# Shaping a nanobody against ribosomal protein bL25

The surface this nanobody covers is a mix of strand, loop and short helix, with hydrophobic side chains lying among acidic ones. It belongs to bL25, a large ribosomal subunit protein from Eubacteriales. All structures and outcomes here are computed, so any effect on binding is a prediction that may be mistaken.

Target: MSIEAFKICTRCNSEKAQKIRRDGNVPGIIYGNHLESPIKIKLSLGTLSKLLKENTFGSIIPLELNGNRLLCIVKEIQKNNLGELIHVDFQNVSPSEIIKLKIPVNFVGEEALTSKNLILEIASPSLEFHGAATKIPDIIEVNVSDMGFEDKILAKDILVPDDVELITKPDTLLAVVNA

Starting nanobody: QVQLVESGGGLVQAGGSLRLSCAVSGRTLGISAMGWFRQAPGKEREFVATIDWVDGSTLYADSVKGRFTISRDTAKNMVFLQMNSLKIEDTALYYCAVGVFRRRGSYSDEEQYDYWGQGTQVTVSS

Computed backbone of the complex, before any changes:
Amino acid sequence: MSIEAFKICTRCNSEKAQKIRRDGNVPGIIYGNHLESPIKIKLSLGTLSKLLKENTFGSIIPLELNGNRLLCIVKEIQKNNLGELIHVDFQNVSPSEIIKLKIPVNFVGEEALTSKNLILEIASPSLEFHGAATKIPDIIEVNVSDMGFEDKILAKDILVPDDVELITKPDTLLAVVNA
Amino acid sequence: QVQLVESGGGLVQAGGSLRLSCAVSGRTLGISAMGWFRQAPGKEREFVATIDWVDGSTLYADSVKGRFTISRDTAKNMVFLQMNSLKIEDTALYYCAVGVFRRRGSYSDEEQYDYWGQGTQVTVSS
């Protein structure tokens, strides 16, 4: 995965959203508790599309504004009736800021189950964490290749670093292996 | 949450071989990688080798390529380091490490690992 920052630009209050879009850009805003005021921004449609393609909703994304790095999450995407991107909201977070995020779980190794005539039934495909923004993962991978019939994965079974709190109820069923 | 137990260290003549083992117990779902680091007296801890827990791909420090082989047993939650053609400069305390979440960066970086073993001593004599 790339860790390079996505470049964005400030925009002035007088710039009309129609012109920004005609120029191939998408207007947006950055807000957060660590900013004195929201920052009006724009970025190219290509950059925004790449950003959304490479990141899950809620991922912490490095942005570059005027040579400075800002860590942000995507809070909202607005589209018109044709599905075209018309506005993006980012929330600036500090690296040490304590936040709550829901992170997808990717189960890997299902081919080994299929060869044993077993299937993985997914009940809950995500886990919610509370912790420092830089400590919460973009995705969790769980290897199921060695699981057998009627094995279950509960939220409490997932190894979590000591400095991150799992919010999802411990007995929440994530997946089960059936025939 | 987890316990890491290294074994297999010891004294060996230069040119000899040792096999290190590390067993992980406790909660093991979500492990992303396991690796080996080493620290010689008076030096900073350095990367040796790592193995991706999901796809089995490996990465080695240049100083050990061709001589050391890392392998894994996911069913037993064990990682191994086969050390061949040992040199006096391989003398160090060898640590097993577990990375939990996938994060940005390389698995050669210590910041990628959340849990560490106590270490096992490897001493190579002339």
């Amino acid at each position: 995965m790339s860790i390079e920052a996505f470049k964005i630009c400030t925009r002035c209050n007088s710039e009309k959203a129609q012109k920004i879009r005609r120029d191939g850009n998408v207007p947006g805003i950055i807000y957060g508790n660590h900013l004195e005021s929201p920052i009006k921004i724009k970025l190219s449609l290509g950059t925004l599309s790449k950003l959304l393609k490479e990141n899950t909703f809620g991922s912490i994304i490095p942005l570059e504004l005027n040579g400075n790095r800002l860590l942000c999450i995507v809070k909202e995407i607005q589209k018109n009736n044709l599905g075209e991107l018309i506005h993006v909201d980012f929330q600036n977070v500090s690296p040490s800021e304590i936040i709550k995020l829901k992170i997808p779980v990717n189960f890997v190794g299902e081919e080994a189950l299929t060869s044993k005539n077993l299937i993985l039934e997914i009940a809950s495909p995500s886990l919610e964490f509370h912790g420092a923004a830089t400590k919460i993962p973009d995705i969790i991978e769980v290897n199921v290749s060695d699981m057998g019939f009627e094995d279950k994965i509960l939220a409490k079974d997932i190894l979590v670093p000591d400095d991150v709190e799992l919010i999802t109820k411990p007995d929440t069923l994530l997946a089960v292996v059936n025939a | 949450q987890v316990q890491l137990v290294e074994s297999g260290g010891g004294l060996v003549q230069a040119g000899g071989s040792l096999r290190l083992s590390c067993a992980v117990s406790g909660r093991t779902l979500g492990i992303s990688a396991m690796g080996w680091f080493r620290q010689a007296p008076g030096k900073e801890r350095e990367f040796v080798a790592t193995i991706d827990w999901v796809d089995g791909s490996t990465l080695y420090a240049d100083s050990v390529k061709g001589r050391f082989t890392i392998s894994r047993d996911t069913a037993k939650n064990m990682v191994f380091l086969q050390m061949n053609s040992l040199k006096i400069e391989d003398t160090a305390l060898y640590y097993c490490a577990v990375g939990v979440f996938r994060r940005r960066g390389s698995y050669s970086d210590e910041e990628q690992y959340d849990y560490w073993g106590q270490g096992t001593q490897v001493t190579v004599s002339s």

Numbering runs sequentially along each chain, with no antibody scheme. Every variant is built on the reference, the best design so far, and compared with it.

## G30M/R104E

What do a methionine in CDR1 and a charge reversal in CDR3 do together?

Result: The variant is far less likely to bind, by the model. In the reference, G30 grazes target E141 and R104 rests on target I3. The variant cannot be placed reliably, and the effects of its substitutions cannot be separated.

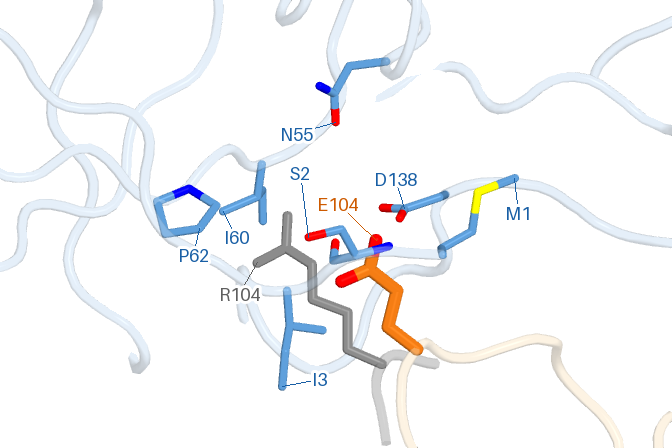
R104E, overlaid on the earlier pose near target I3, I60 and D138, with the old side chain gray, the new one orange and target residues blue. Throughout, dashed lines are the polar contacts of just the one model drawn; a bond that most other predictions lack is treated as absent in the text.

## D114K

Can CDR3 trade an aspartate for lysine?

Result: D114K is expected to hurt. The aspartate lies against target P161, while the lysine variant has no dependable pose. With acidic target D162 nearby, a positive charge might seem attractive, and the contacts leave the drop unexplained.

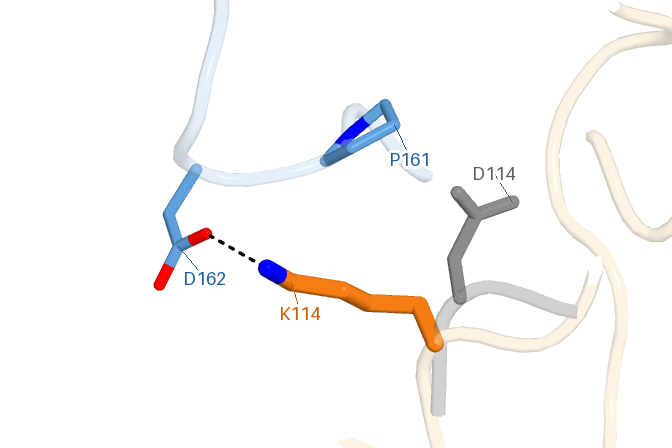
D114K beside target P161 and D162.

## G30R/V54I

How does arginine in CDR1 fare alongside isoleucine in CDR2?

Result: This is a much poorer predicted binder. The reference has G30 skimming target E141 and V54 against target V108 and E141, but the model cannot settle on a pose for the variant. Both variants with a long side chain at position 30 fare badly, hinting at limited room, though each has a second substitution.

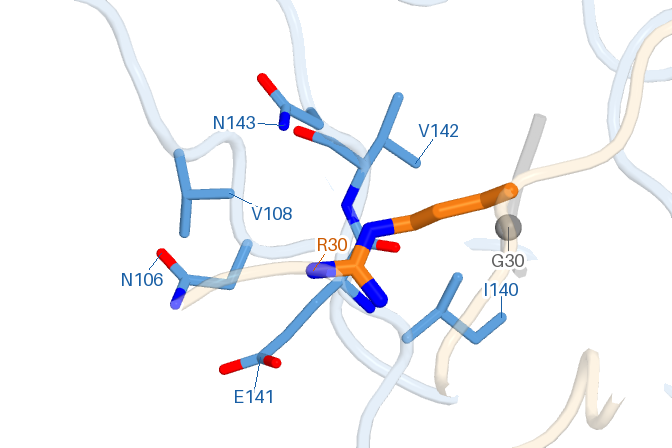
G30R, overlaid on the earlier pose near target I140, E141 and V142.

## G30T/V54I

What if the same isoleucine is paired with threonine?

Result: The variant ranks higher and becomes the reference. T30 nestles against target V142 and I158, while I54 only brushes target V108 and E141. Binder L29 moves its backbone hydrogen bond from target L159 to N143, and binder R27 lets go of target K156 and L159. In CDR3, F101 picks up target V164 and R104 picks up target D138.

Only position 30 differs from the previous variant, so the model clearly prefers compact threonine to arginine there. How much V54I contributes remains open.

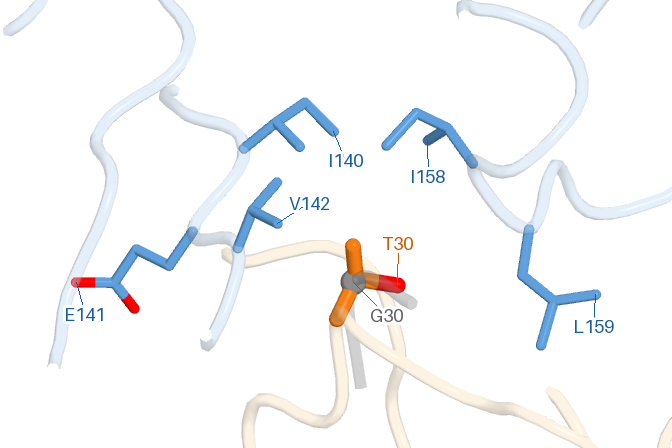
G30T among target I140, V142 and I158.

## R103L

Can leucine stand in for this CDR3 arginine?

Result: R103L ranks lower. The arginine lies along target K135 and hydrogen bonds to its backbone. Leucine touches K135 and P137, but its side chain cannot donate a hydrogen bond. Neighboring R102 and R104 also loosen their hold on target D138 and I139, suggesting that the extra hydrophobic contact does not make up for a disturbed loop.

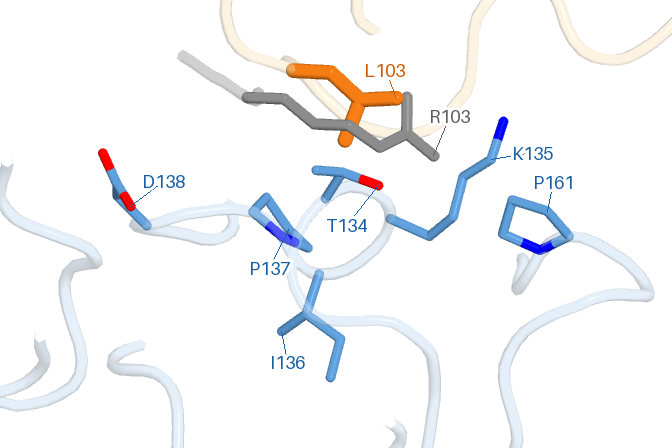
R103L beside target K135 and P137.

## I54M

Does a longer, unbranched side chain suit CDR2?

Result: I54M is expected to hurt considerably. Methionine makes fuller contact with target V108 and E141 than isoleucine does, while binder T30 loses target V142. Its extra reach may nudge CDR1 aside, though the contacts hardly account for so large a drop.

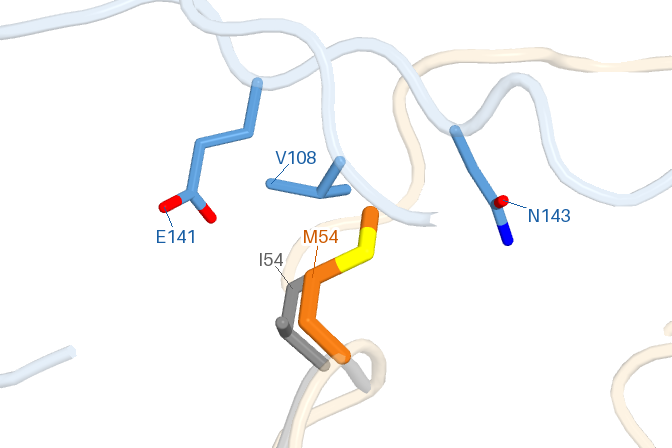
I54M near target V108, E141 and N143.

## R102K

Are two positive side chains interchangeable at this CDR3 position?

Result: Lysine makes a far poorer predicted binder. It keeps the backbone hydrogen bond to target D138 and the contact with I139, but loses arginine's packing and salt bridge with E141. Binder R104 also slips off target D138. Charge alone seems insufficient: arginine's longer reach and broad guanidinium group probably fit the glutamate better.

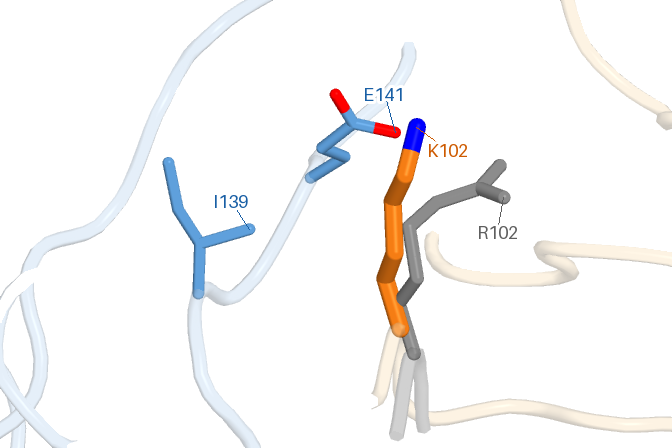
R102K with target I139 and E141.

## F101Y

What does adding a hydroxyl to CDR3's phenylalanine do?

Result: Binding becomes much less likely, by the model. F101 sits among target F129, P137, I140, V160, P161 and V164, and the tyrosine variant yields no trustworthy pose. This hydrophobic pocket may have neither room nor a partner for the hydroxyl.

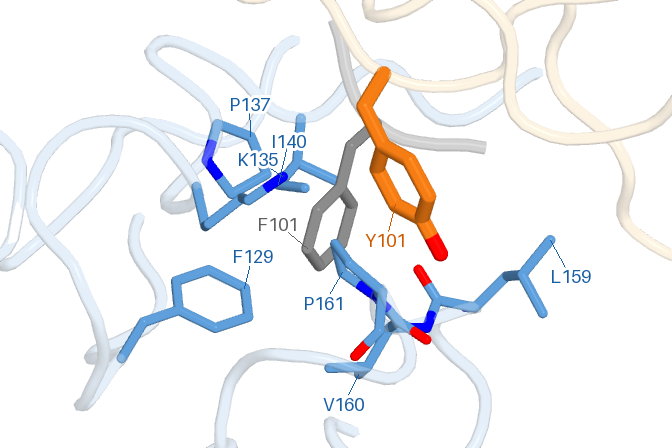
F101Y among target F129, P137, I140 and P161.

## R104E

How does this CDR3 charge reversal behave on its own?

Result: It ranks far lower. In the current reference, R104 lies against target I60 and D138 and hydrogen bonds to the I60 backbone. Glutamate retains only the hydrogen bond from its own backbone to D138. An acid beside that aspartate is plausibly unfavorable, and it may have contributed to the G30M/R104E outcome too.

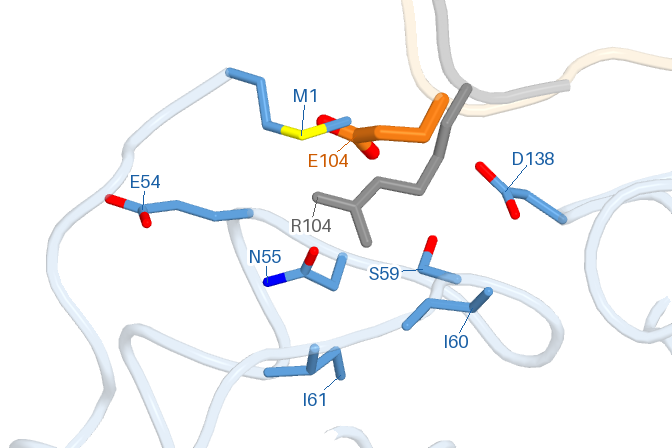
R104E near target I60 and D138.

## L29F/R102W

What happens with new aromatic rings in both CDR1 and CDR3?

Result: The pair is expected to hurt badly, and no reliable pose emerges. In the reference, L29 rests on target V142 and I153, and R102 pairs with target E141. Tryptophan cannot form that salt bridge, a possible cause consistent with R102K, but L29F may share the blame.

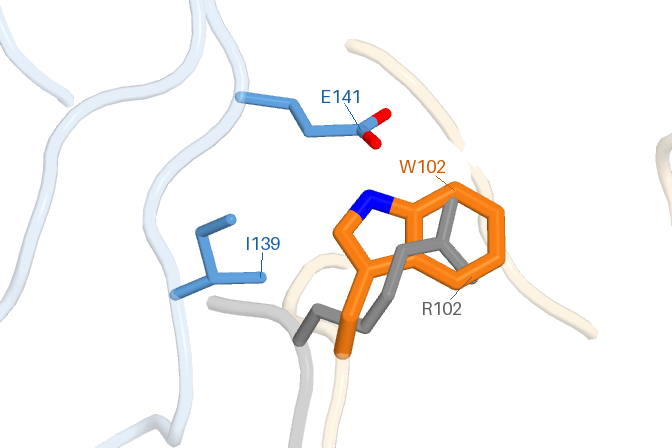
R102W with target I139 and E141.

## V100M/Y115W

Is there room for more bulk at both ends of CDR3?

Result: The variant is a much poorer predicted binder. V100 sits on target L159 and P161, whereas methionine only grazes L159. W115 adds P161 to tyrosine's contact with L159, and binder R27 regains target K156 and L159. However, binder L29 loses target V142, and F101 loses target F129 and V164. The larger pair may shift the loops out of their fit.

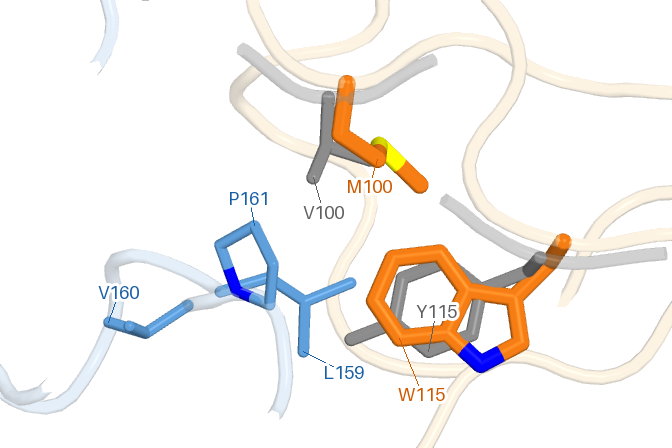
V100M/Y115W around target L159, V160 and P161.

## F101V/R102Q

Can these CDR3 neighbors become valine and glutamine?

Result: The variant ranks far lower and has no convincing pose. It gives up both the ring that fills the target's hydrophobic pocket and the charge that pairs with target E141. Either could matter, although losing the salt bridge fits the other substitutions at position 102.

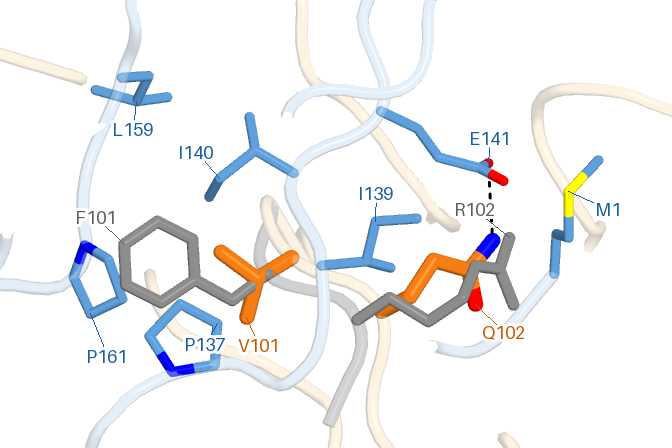
F101V/R102Q near target P137, I139, I140 and E141.

## F101G

What if CDR3 position 101 has no side chain at all?

Result: F101G is expected to help, and it becomes the reference. Glycine leaves the pocket, only skimming target P137, I139 and I140. In CDR1, R27 gains target I158 and L159, T30 exchanges target V142 for I140, and L29 loses its backbone bond to target N143. Binder R104 stops packing against target D138.

The contacts do not readily explain the gain. Glycine may let the loop settle in a way that phenylalanine, tyrosine and valine do not. Evidently the model does not need this pocket filled.

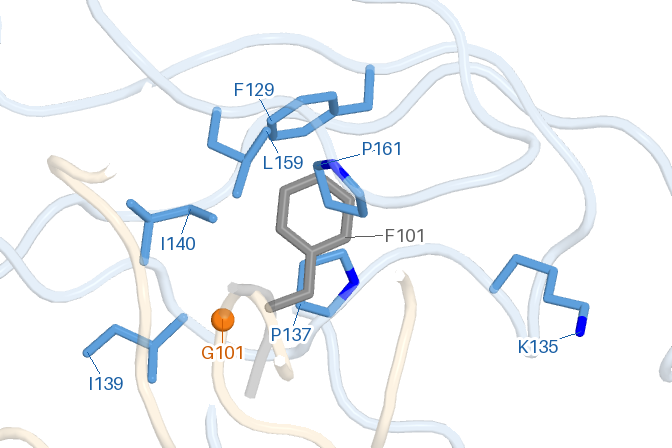
F101G near target F129, P137, I139 and I140.

## Y115R

How does arginine compare with tyrosine at the end of CDR3?

Result: The variant is less likely to bind, by the model. Both residues hydrogen bond to the backbone of target V160. Arginine adds a salt bridge with D162 but gives up tyrosine's packing on L159 and D162. The ring's fit appears to be worth more than the charge pair.

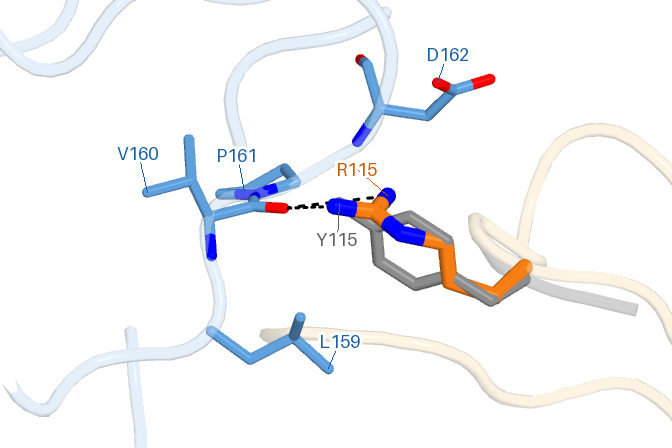
Y115R with target L159, V160 and D162.

## E111A

Does trimming this CDR3 glutamate matter?

Result: The ranking is essentially unchanged, and the reference keeps E111. Neither glutamate nor alanine touches the target consistently, which probably explains the indifference.

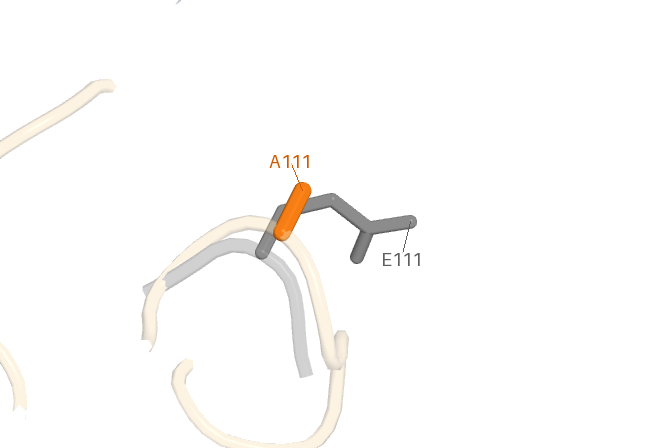
E111A, with no target residue close enough to draw.

## T30G/G99A

What comes of restoring glycine in CDR1 while adding a methyl group in CDR3?

Result: This is a better predicted binder and the new reference. T30 lies on target I140 and I158 and hydrogen bonds to the L159 backbone, whereas glycine just brushes I140 and E141. Binder L29 now takes up target I158 and a backbone bond with L159. Binder R27 loses target I158, and R104 loses its backbone bond to target D138.

Position 99 has no lasting target contact before or after. Glycine may make way for L29, or alanine may steady CDR3, but neither is tested alone.

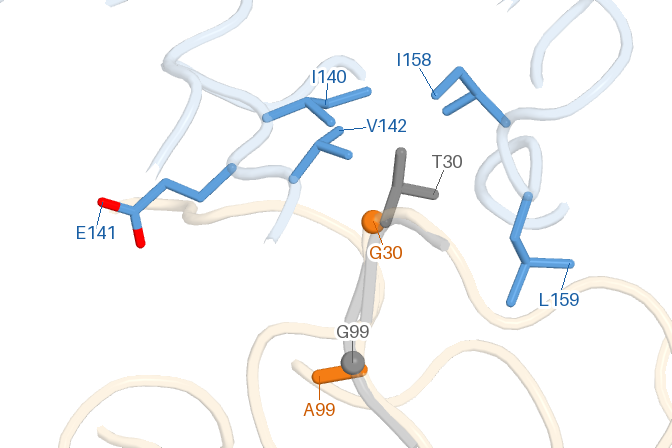
T30G/G99A with target I140, E141, I158 and L159.

## L29F/D114Y

How do phenylalanine in CDR1 and tyrosine in CDR3 fare together?

Result: The pair ranks lower. F29 keeps leucine's contacts and adds target M147 and I153. Y114 stays on target P161 and reaches D163 and the K135 backbone, but loses aspartate's packing and backbone-directed hydrogen bond at target D162. Binder R103 moves its hydrogen bond from the backbone of target K135 to T134, and its charge ends up close to K135's. That repulsion and the lost bonds may outweigh the added packing.

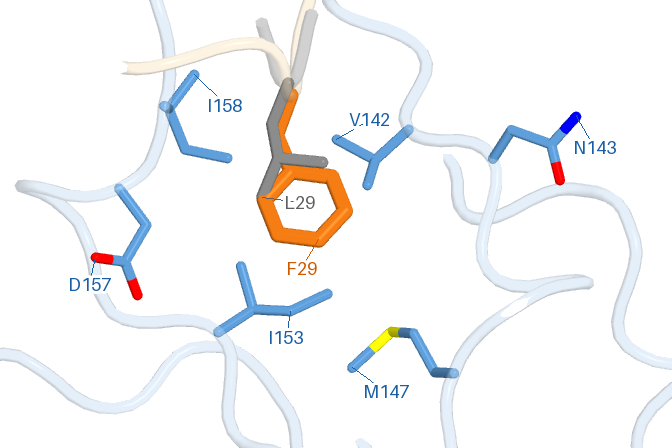
L29F among target V142, M147, I153 and I158.

## The final design

The best design is the T30G/G99A variant, which differs from the start by V54I/G99A/F101G. It ranks far above the starting nanobody, and the model is confident of its interface.

Final nanobody: QVQLVESGGGLVQAGGSLRLSCAVSGRTLGISAMGWFRQAPGKEREFVATIDWIDGSTLYADSVKGRFTISRDTAKNMVFLQMNSLKIEDTALYYCAVAVGRRRGSYSDEEQYDYWGQGTQVTVSS

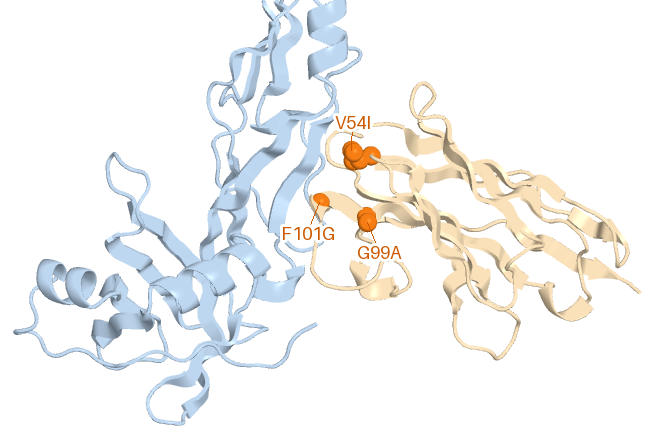
The final complex, with the target pale blue, the binder pale orange and side chains that differ from the start as orange spheres.

## What this target wants

The predictions favor a binder that pairs hydrogen bonds to the target's backbone with modest hydrophobic packing. Along target D138 to E141, binder R102 supplies backbone pairing and a salt bridge, and even lysine is a poor replacement. Binder R103 holds the backbone of target K135.

Around target L159 to D162, the favored binder residues are a compact V100, an aspartate at 114 and a tyrosine at 115, with V2 and R27 also covering target L159. Binder L29 provides an aliphatic contact with target V142 and I158, plus a backbone bond to L159. Branched I54 covers target V108 and E141.

The model prefers small residues at binder positions 30 and 101, with glycine at both in the final design, accompanied by alanine at 99. It disfavors long side chains at 30, methionine at 54, tyrosine at 101, glutamate at 104, and positive charges at 114 or 115. On this surface, extra bulk repeatedly adds contacts without improving predicted binding.